# Designing a nanobody against a putative gamma-glutamylcyclotransferase

Target, a putative gamma-glutamylcyclotransferase from Sordariomycetes: MAASSQPRPLFVYGTLRALPLLAWALTGDATKISTVEAFVHPAKVSGYARYTVNYRDYPAVIKKDDHEVDGFILLLETKSQRKKLDDFEGDLYTPTAILATLDDGTTMEADIYLWGGDFEALSTEPWELDTFIKERLEDWLDLFEGMELVGESDTE

Starting nanobody, numbered sequentially along the chain: QVQLVESGGGLVQPGGSLRLSCAASGSTLSDYIRGWYRQAPGKQRELVASITSRGYIKYADSVKGRFTISRDNAKNTVYLQMNSLKPEDTAVYYCNERPGPFGLGGLRLDDEYTSWGQGTQVTVSS

Predicted starting complex, target first:
Amino acid sequence: MAASSQPRPLFVYGTLRALPLLAWALTGDATKISTVEAFVHPAKVSGYARYTVNYRDYPAVIKKDDHEVDGFILLLETKSQRKKLDDFEGDLYTPTAILATLDDGTTMEADIYLWGGDFEALSTEPWELDTFIKERLEDWLDLFEGMELVGESDTE
Amino acid sequence: QVQLVESGGGLVQPGGSLRLSCAASGSTLSDYIRGWYRQAPGKQRELVASITSRGYIKYADSVKGRFTISRDNAKNTVYLQMNSLKPEDTAVYYCNERPGPFGLGGLRLDDEYTSWGQGTQVTVSS
């Protein structure tokens, strides 16, 4: 039963796989990991590859035959939660419909954040979540702690 | 290299208001964090407010509800509206710019990639 008020499932493959960052992005509190774990379902998507973006902390996904990307399906409860993640990922990505395979072998339609920038910005090196968690995550969490998203209309 | 110029400081009575401006010119970043910091004599420089290119905003607890950070992208300028000023707000106010987490070079904590203005004095005194 897909409720009409629920957002489409969302496949995340990059920095939002770091659960403290996902918790911060959805709730403003990086310690609320158990709250966000309820949305998380391990999955994979065929026909796409994940690469490091040159000189960036985050990856990108592009279409690539014979490749597969691991990640999480997020079964979010509200469109507001989806908007928070879309705002976090920004304009360089285009949500794109894909078919994900869950760990139990079932499939699910979902959106993926497809790379919308220059392909020359992508490295040939794969992006590794464990490296991000070990080397970068604390700095990202320190930056965002206490931040709130406000609209552009605050300028005058 | 970016150049940052602060303006709008001055002498004001307690309870008064000032609006600081930080105009950026030269080679600016597309993904940035700009901040207002202040340093009173004998104290360490402290964050007052920051704003990212994506619109995330943070305030120091001591200024919440009294100060408002904003930006005008067309003028490449960040503002700090300071209301209900107190003697404790007396300081040199600096703006800075550093790369944001989504930009070239990734998130950096070292000062090598941070640009600072020269500062503007704010004095709150009767």
């Amino acid at each position: 039963m897909a409720a009409s008020s629920q957002p489409r499932p969302l496949f995340v493959y990059g920095t939002l796989r770091a659960l403290p960052l996902l918790a911060w992005a959805l709730t403003g509190d990086a310690t609320k990991i158990s709250t966000v774990e309820a949305f998380v379902h391990p999955a994979k998507v065929s026909g796409y590859a994940r690469y490091t973006v040159n000189y960036r902390d985050y990856p990108a996904v592009i279409k690539k035959d014979d490749h597969e990307v691991d990640g999480f399906i997020l079964l979010l409860e509200t469109k507001s939660q989806r908007k928070k993640l879309d705002d976090f990922e920004g304009d360089l990505y285009t949500p794109t419909a894909i078919l994900a395979t869950l760990d139990d072998g079932t499939t699910m339609e979902a959106d993926i954040y497809l790379w919308g920038g220059d392909f020359e910005a992508l490295s040939t090196e794969p992006w590794e979540l464990d490296t991000f968690i070990k080397e970068r995550l604390e700095d990202w969490l320190d930056l965002f702690e206490g931040m709130e998203l406000v609209g552009e209309s605050d300028t005058e | 290299q970016v150049q940052l110029v602060e303006s709008g400081g001055g002498l004001v009575q307690p309870g008064g208001s000032l609006r600081l401006s930080c105009a950026a010119s030269g080679s600016t970043l597309s993904d940035y964090i700009r901040g207002w910091y202040r340093q009173a004599p004998g104290k360490q420089r402290e964050l007052v407010a920051s704003i990212t290119s994506r619109g995330y905003i943070k305030y120091a607890d001591s200024v919440k509800g009294r100060f408002t950070i904003s930006r005008d992208n067309a003028k490449n300028t960040v503002y700090l509206q300071m209301n209900s000023l107190k003697p404790e707000d007396t300081a040199v106010y600096y703006c800075n710019e550093r790369p944001g987490p989504f930009g070239l070079g990734g998130l950096r904590l070292d000062d090598e990639y941070t640009s600072w203005g020269q500062g503007t004095q704010v004095t709150v005194s009767s």

Every structure and outcome described here is a prediction, and none comes from measurement.

## Trial 1: I57T and K58M

In the binder's CDR2, Ile57 pairs backbone to backbone with target Glu148 and touches Val150. Binder Lys58 hydrogen-bonds to the backbone of target Leu143 and Glu145 and lies against Gly146 and Met147.

Together the mutations are predicted to weaken binding greatly, and the starting design remains the running best. No reliable complex emerges. Methionine cannot donate lysine's hydrogen bonds, a plausible cost, though threonine may also contribute.

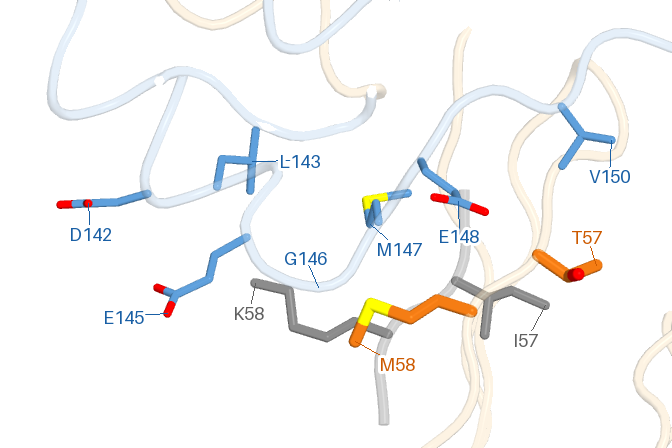
Binder mutations K58M and I57T near target Leu143, Glu145, Glu148 and Val150, with old side chains gray, new ones orange and target residues blue. Only one of the repeated predictions is pictured each time, with dashes for its possible hydrogen bonds; the text goes by what most predictions agree on, which may be fewer bonds.

## Trial 2: R54P and L104P

Binder Arg54 hydrogen-bonds to the backbone of target Phe88 and Glu89. In CDR3, binder Leu104 rests against target Tyr55 and Arg56.

The calculation strongly disfavors this pair. Pro54 only grazes the target, Pro104 retains just Tyr55, and binder Phe102 loses its hydrogen bond to target Tyr58 and its contact with Phe88 and Phe144. Proline donates no hydrogen bonds and restricts the backbone, which may unsettle both loops.

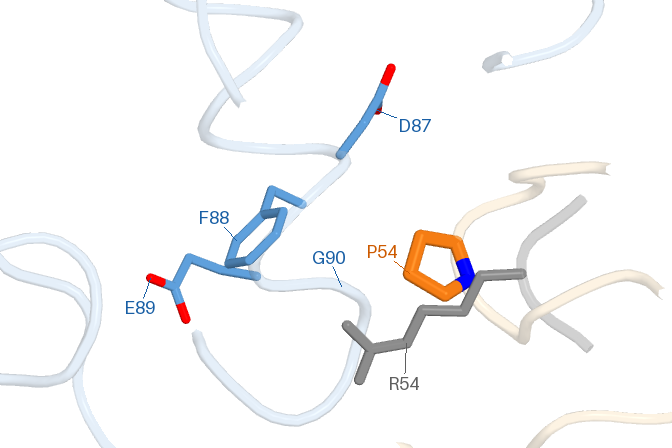
Binder mutation R54P beside target Asp87, Phe88, Glu89 and Gly90.

## Trial 3: Y56I and P101I

Binder Tyr56 sits against target Trp24, Phe144, Met147 and Leu149, while binder Pro101 meets target Trp140, Leu143 and Phe144.

This variant is expected to be a much weaker binder, and its position on the target is uncertain. Isoleucine preserves the nonpolar character of these contacts, so shape may matter as much as hydrophobicity.

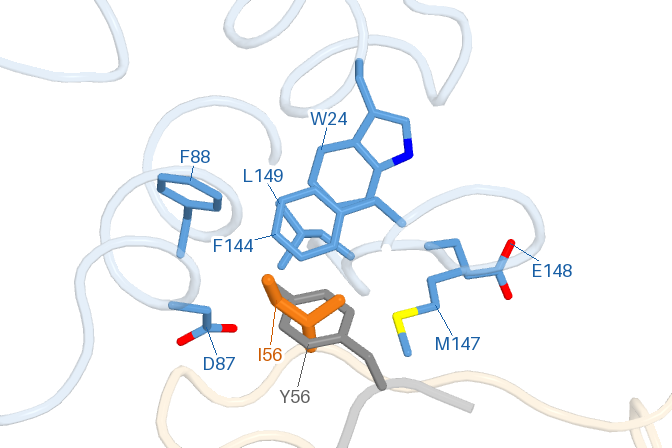
Binder mutation Y56I among target Trp24, Phe144, Met147 and Leu149.

## Trial 4: Y56L and L104P

These mutations replace binder Tyr56, on the target's Trp24 and Phe144 patch, and binder Leu104, beside target Tyr55 and Arg56.

The modelled interface deteriorates sharply, leaving no dependable arrangement to inspect. Leucine probably covers the patch less fully than a flat ring, but proline at 104 is an equally possible cause.

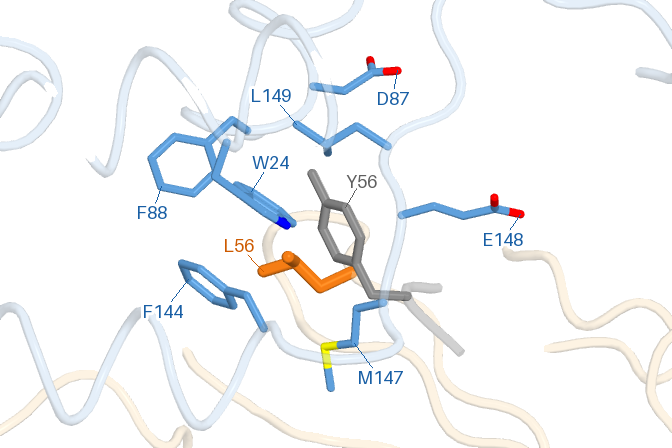
Binder mutation Y56L with target Trp24, Phe144, Met147 and Leu149.

## Trial 5: R54F and L109F

Binder Arg54 bonds to the target backbone at Phe88 and Glu89, and binder Leu109 touches target Asp139.

The change is predicted to impair binding severely. Phe54 merely contacts target Gly90. Phe109 adds target Trp140 and Leu143 and a backbone hydrogen bond to Arg136, but binder Phe102 and Gly105 lose their bonds to target Tyr58 and Tyr55. The added nonpolar contact apparently cannot repay the lost hydrogen bonds.

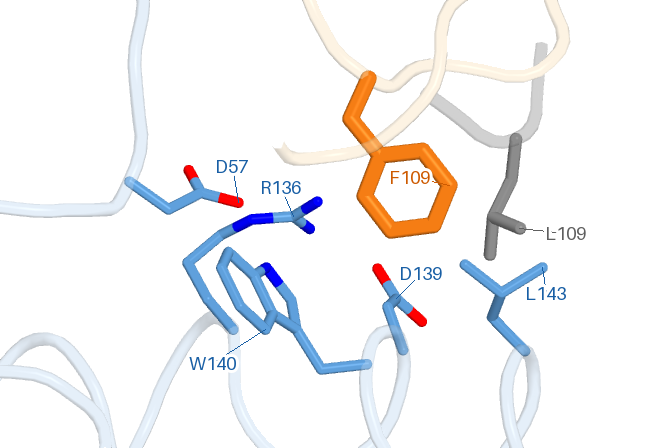
Binder mutation L109F near target Arg136, Asp139, Trp140 and Leu143, with the old binder laid onto the new pose.

## Trial 6: I33F and R54N

Ile33, in the binder's CDR1, touches target Leu143. Binder Arg54 reaches the backbone of target Phe88 and Glu89.

The pair is disfavored by the calculation. Phe33 adds target Met147, Asn54 bonds to the backbone of target Asp87 and Phe88, and binder Asp31 gains a salt bridge with target Arg56. However, binder Tyr56 leaves target Phe144, and binder Phe102 leaves target Tyr58. These aromatic contacts may be worth more than the gains.

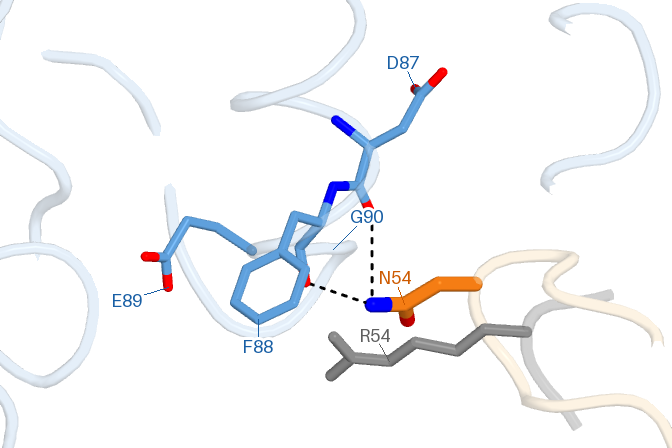
Binder mutation R54N beside target Asp87, Phe88 and Glu89.

## Trial 7: Y56L and F102G

Binder Phe102 nestles among target Tyr58, Phe88, Trp140 and Phe144, and its backbone hydrogen-bonds to that Tyr58. Binder Tyr56 also touches target Phe144.

Predicted binding weakens drastically, and the model cannot place the nanobody reliably. Removing both rings probably leaves much of the target's aromatic surface uncovered, and glycine may also loosen CDR3.

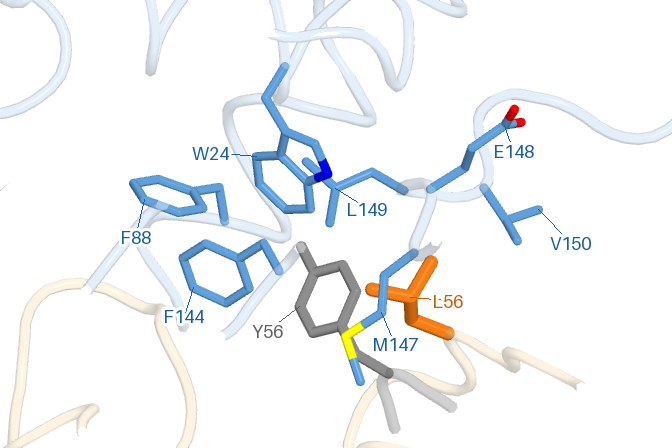
Binder mutation Y56L near target Trp24, Phe144, Met147 and Leu149.

## Trial 8: R54M and F102S

Both original binder residues engage target Phe88, Arg54 through a hydrogen bond to its backbone and Phe102 through nonpolar contact.

A far weaker binder is expected, with no trustworthy binding geometry. Methionine is long but lacks arginine's donors, and small, polar serine seems ill suited to aromatic surroundings. Either could be responsible.

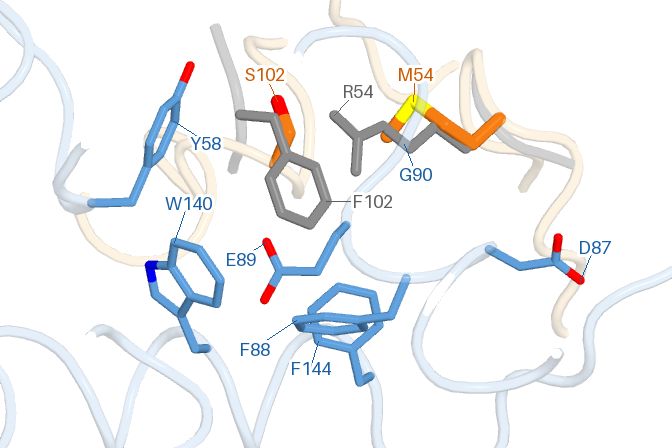
Binder mutations F102S and R54M near target Tyr58, Phe88, Glu89 and Trp140, with the variant laid onto the earlier design's pose.

## Trial 9: I57L and F102V

Binder Ile57 contacts target Glu148 and Val150, while binder Phe102 occupies the target's aromatic cluster.

The calculation disfavors this variant heavily. Leu57 preserves its contacts, but Val102 touches only target Tyr58 and Tyr93. The nanobody shifts, and binder Gly105 and Gly106 lose their backbone pairing with target Tyr55. This suggests that the phenylalanine ring helps hold CDR3 in position.

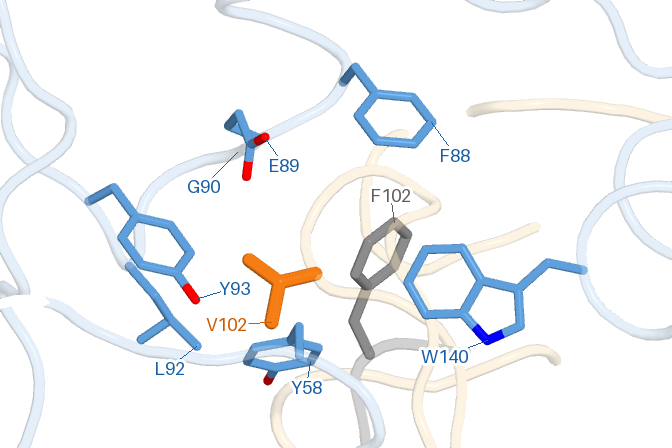
Binder mutation F102V with target Tyr58, Phe88, Tyr93 and Trp140.

## Trial 10: R54N and I57V

Binder Arg54 bonds to target Phe88 and Glu89, and binder Ile57 lies along target Glu148 and Val150.

These mutations are predicted to weaken binding. Val57 keeps its contacts, whereas Asn54 bonds only to target Phe88. Binder Asp31 again gains its salt bridge, but binder Phe102 and Gly106 lose hydrogen bonds to target Tyr58 and Tyr55. Asparagine's shorter reach may alter how the nanobody sits.

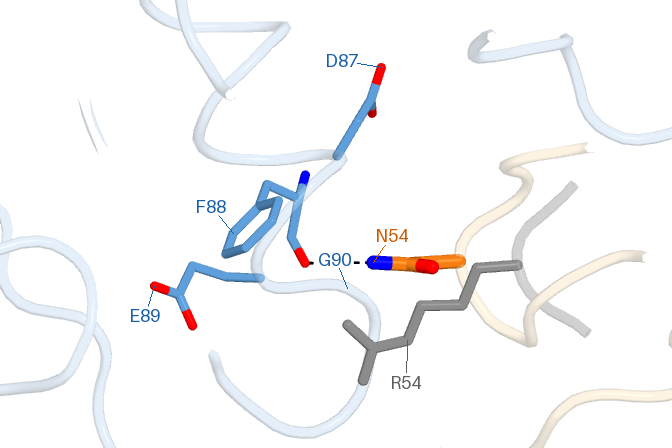
Binder mutation R54N near target Phe88, Glu89 and Gly90.

## Trial 11: Y56H and F102Y

Binder Tyr56 and Phe102 cover neighboring nonpolar patches that share target Phe144.

The modelled interface deteriorates greatly, and no convincing complex forms. Both replacements are aromatic, so rings alone do not seem sufficient. Histidine is smaller and more polar than tyrosine, while the added hydroxyl at 102 may lack room or a partner.

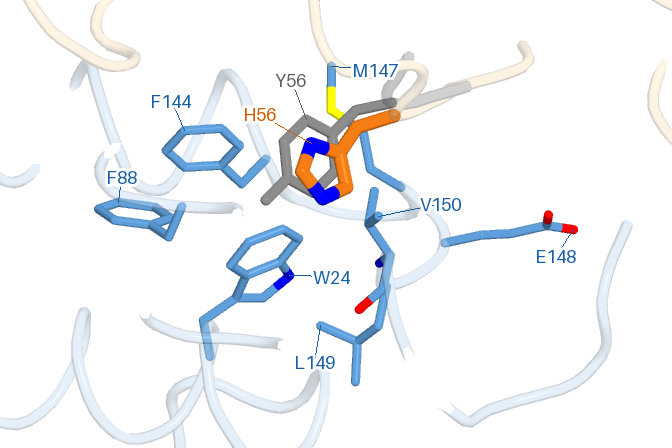
Binder mutation Y56H among target Trp24, Phe144, Met147 and Leu149.

## Trial 12: K58I and L104R

Binder Lys58 bonds to the backbone of target Leu143 and Glu145. Binder Leu104 leans on target Tyr55 and Arg56.

The variant is expected to bind much more weakly, and its placement is unresolved. Isoleucine, like methionine earlier, lacks lysine's amino group. Arginine at 104 might also be repelled by target Arg56.

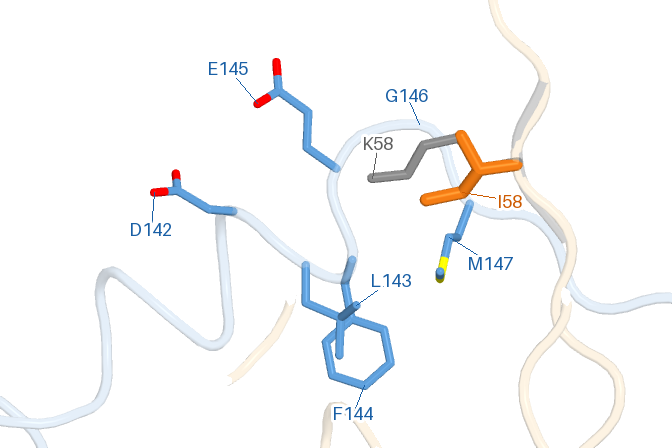
Binder mutation K58I near target Leu143, Glu145 and Met147, with the variant laid onto the earlier design's pose.

## Trial 13: S53P and G105L

Binder Ser53 has no persistent target contact, while binder Gly105 pairs backbone to backbone with target Tyr55.

A large impairment of binding is predicted. Pro53 also makes no lasting contact, and Leu105 only brushes target Tyr55. The nanobody shifts, with binder Gly106 and Leu107 losing hydrogen bonds to target Tyr55 and Arg136. Glycine may permit a close approach or backbone shape that leucine cannot.

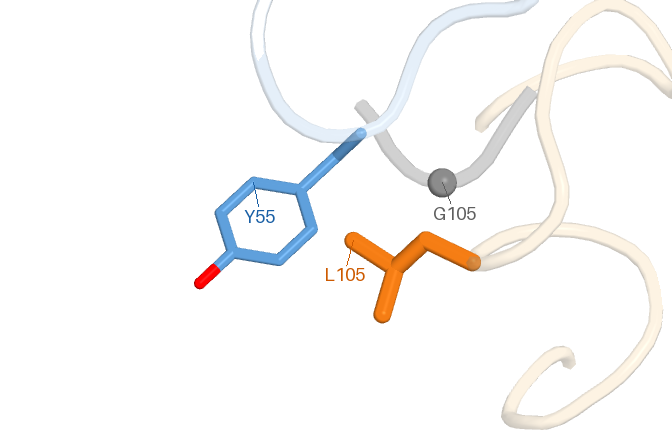
Binder mutation G105L beside target Tyr55.

## Trial 14: I33V and L104F

Binder Ile33 touches target Leu143, and binder Leu104 rests against target Tyr55 and Arg56.

This variant is favored by the calculation and becomes the running best, carrying both mutations forward. Val33 and Phe104 keep the same partners, so the contacts alone do not explain the gain. A phenyl ring could suit the target's tyrosine ring and arginine cation, but neither mutation is tested alone.

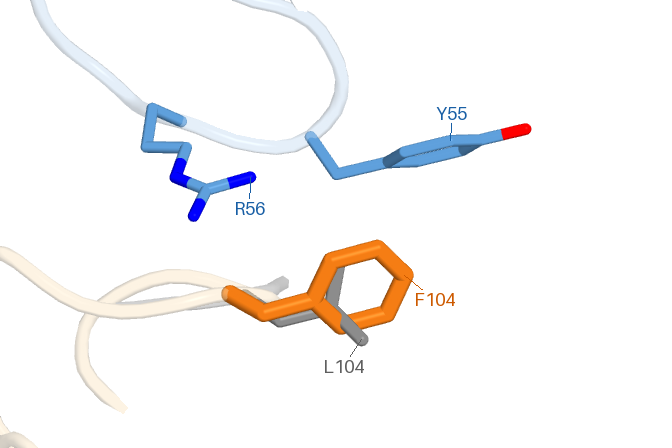
Binder mutation L104F with target Tyr55 and Arg56.

## Trial 15: V33I and S50T

Binder Val33, which contacts target Leu143, returns to isoleucine. Binder Ser50, in CDR2, only skims target Met147.

The modelled interface improves, and the new running best carries Ile33, Thr50 and Phe104. Ile33 still meets target Leu143, while Thr50 now sits against target Met147. Threonine's extra methyl group plausibly fills a small gap, although the restored isoleucine may share the credit.

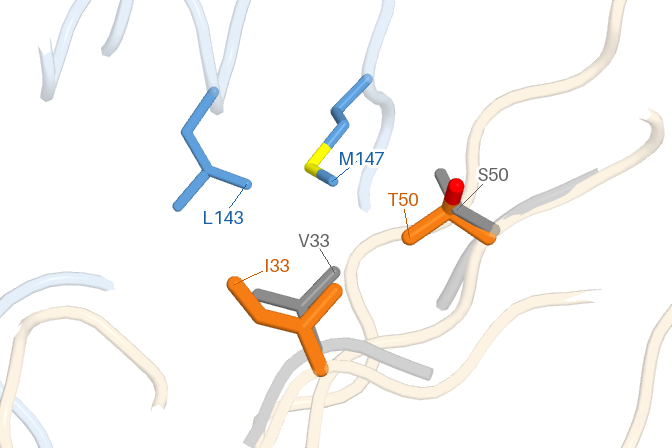
Binder mutations V33I and S50T beside target Leu143 and Met147.

## Trial 16: T52D and G105L

Binder Thr52 touches target Met147, and binder Gly105 pairs with the backbone of target Tyr55.

Against the updated running best, this pair is strongly disfavored by the calculation. Asp52 makes no stable contact, and Leu105 again loses the backbone pairing. Binder Thr50 leaves target Met147, binder Lys58 loses its bond to target Leu143, and binder Phe104 leaves target Arg56. A carboxylate probably suits the nonpolar methionine poorly, and leucine may again obstruct CDR3.

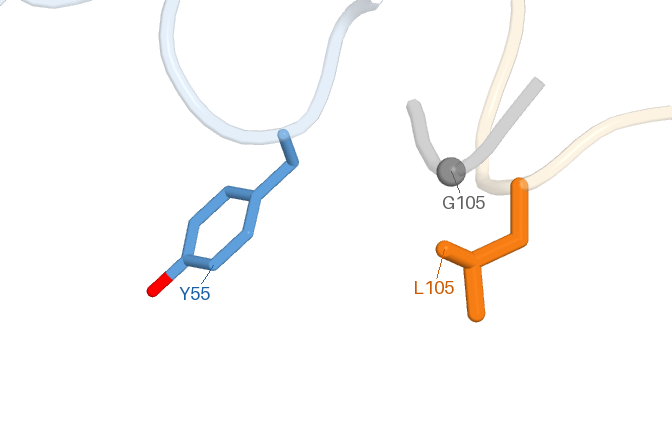
Binder mutation G105L next to target Tyr55.

## Trial 17: Y56R and L107Y

Binder Tyr56 covers the patch around target Trp24, while binder Leu107 lies against target Asp139, Trp140 and Leu143.

These mutations are predicted to impair binding greatly, and no well-defined complex results. Arginine would bring charge to a nonpolar surface, and tyrosine may be too bulky at 107.

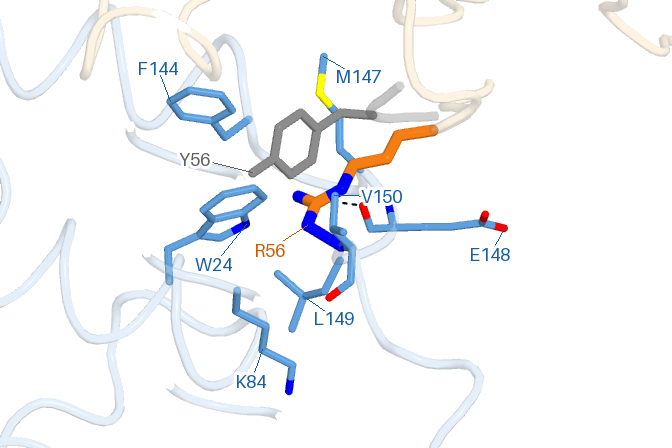
Binder mutation Y56R near target Trp24, Phe144, Met147 and Leu149.

## Trial 18: P101F and R108D

Binder Pro101 contacts target Trp140, Leu143 and Phe144. Binder Arg108 forms a salt bridge with target Asp57 and lies against the like-charged target Arg136.

The result is expected to be a far weaker binder. Phe101 adds target Tyr58, but the nanobody shifts, binder Phe102 loses that tyrosine, and binder Thr50 leaves target Met147. Asp108 holds no steady contact. The new ring may displace its neighbor, while the charge reversal forfeits the salt bridge.

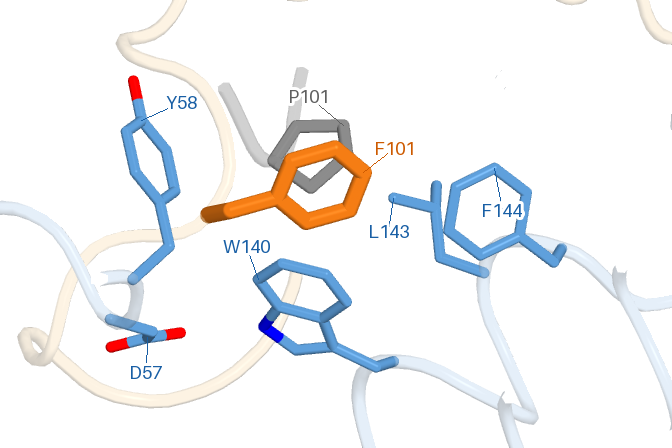
Binder mutation P101F among target Tyr58, Trp140, Leu143 and Phe144.

## What the predictions favor

The overall best comes from trial 15 and differs from the start by S50T and L104F. Its interface is modelled with confidence, and it is predicted to bind more strongly than the starting design.

Final sequence: QVQLVESGGGLVQPGGSLRLSCAASGSTLSDYIRGWYRQAPGKQRELVATITSRGYIKYADSVKGRFTISRDNAKNTVYLQMNSLKPEDTAVYYCNERPGPFGFGGLRLDDEYTSWGQGTQVTVSS

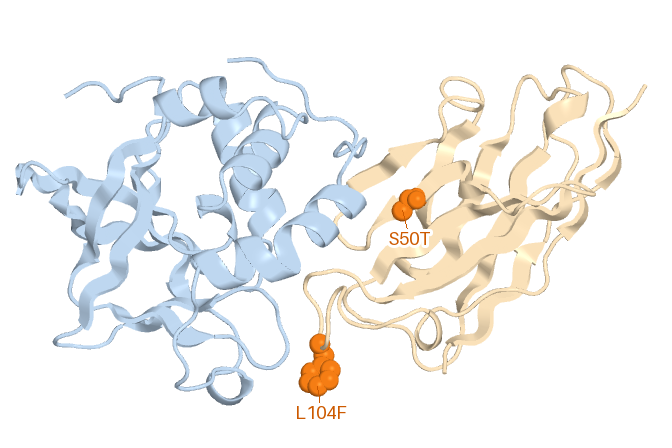
The whole final complex, with the target pale blue, the binder pale orange and side chains that differ from the start as orange spheres.

Because mutations come in pairs, preferences at individual positions are inferences. The predictions favor a nonpolar center, with binder Tyr56 against target Trp24 and Phe144, binder Phe102 among the target's aromatics, and compact Pro101 and Leu107 from the binder against target Trp140 and Leu143. Binder Ile33, Thr50 and Thr52 supply modest side chains around target Leu143 and Met147.

Around that center, the calculation favors long hydrogen-bond donors, binder Arg54 and Lys58, that reach the target backbone. It also favors backbone pairing from binder Ile57 to target Glu148 and from binder Gly105 to target Tyr55, binder Phe104 beside target Tyr55 and Arg56, and binder Arg108 near target Asp57.

The predictions argue against replacing the binder's rings at 56 and 102, even with other aromatics, shortening or removing the donors at 54 and 58, adding bulk at 101 or 105, placing proline at 104, and putting charge against the target's nonpolar patches. They favor small additions of surface that leave the existing contacts in place.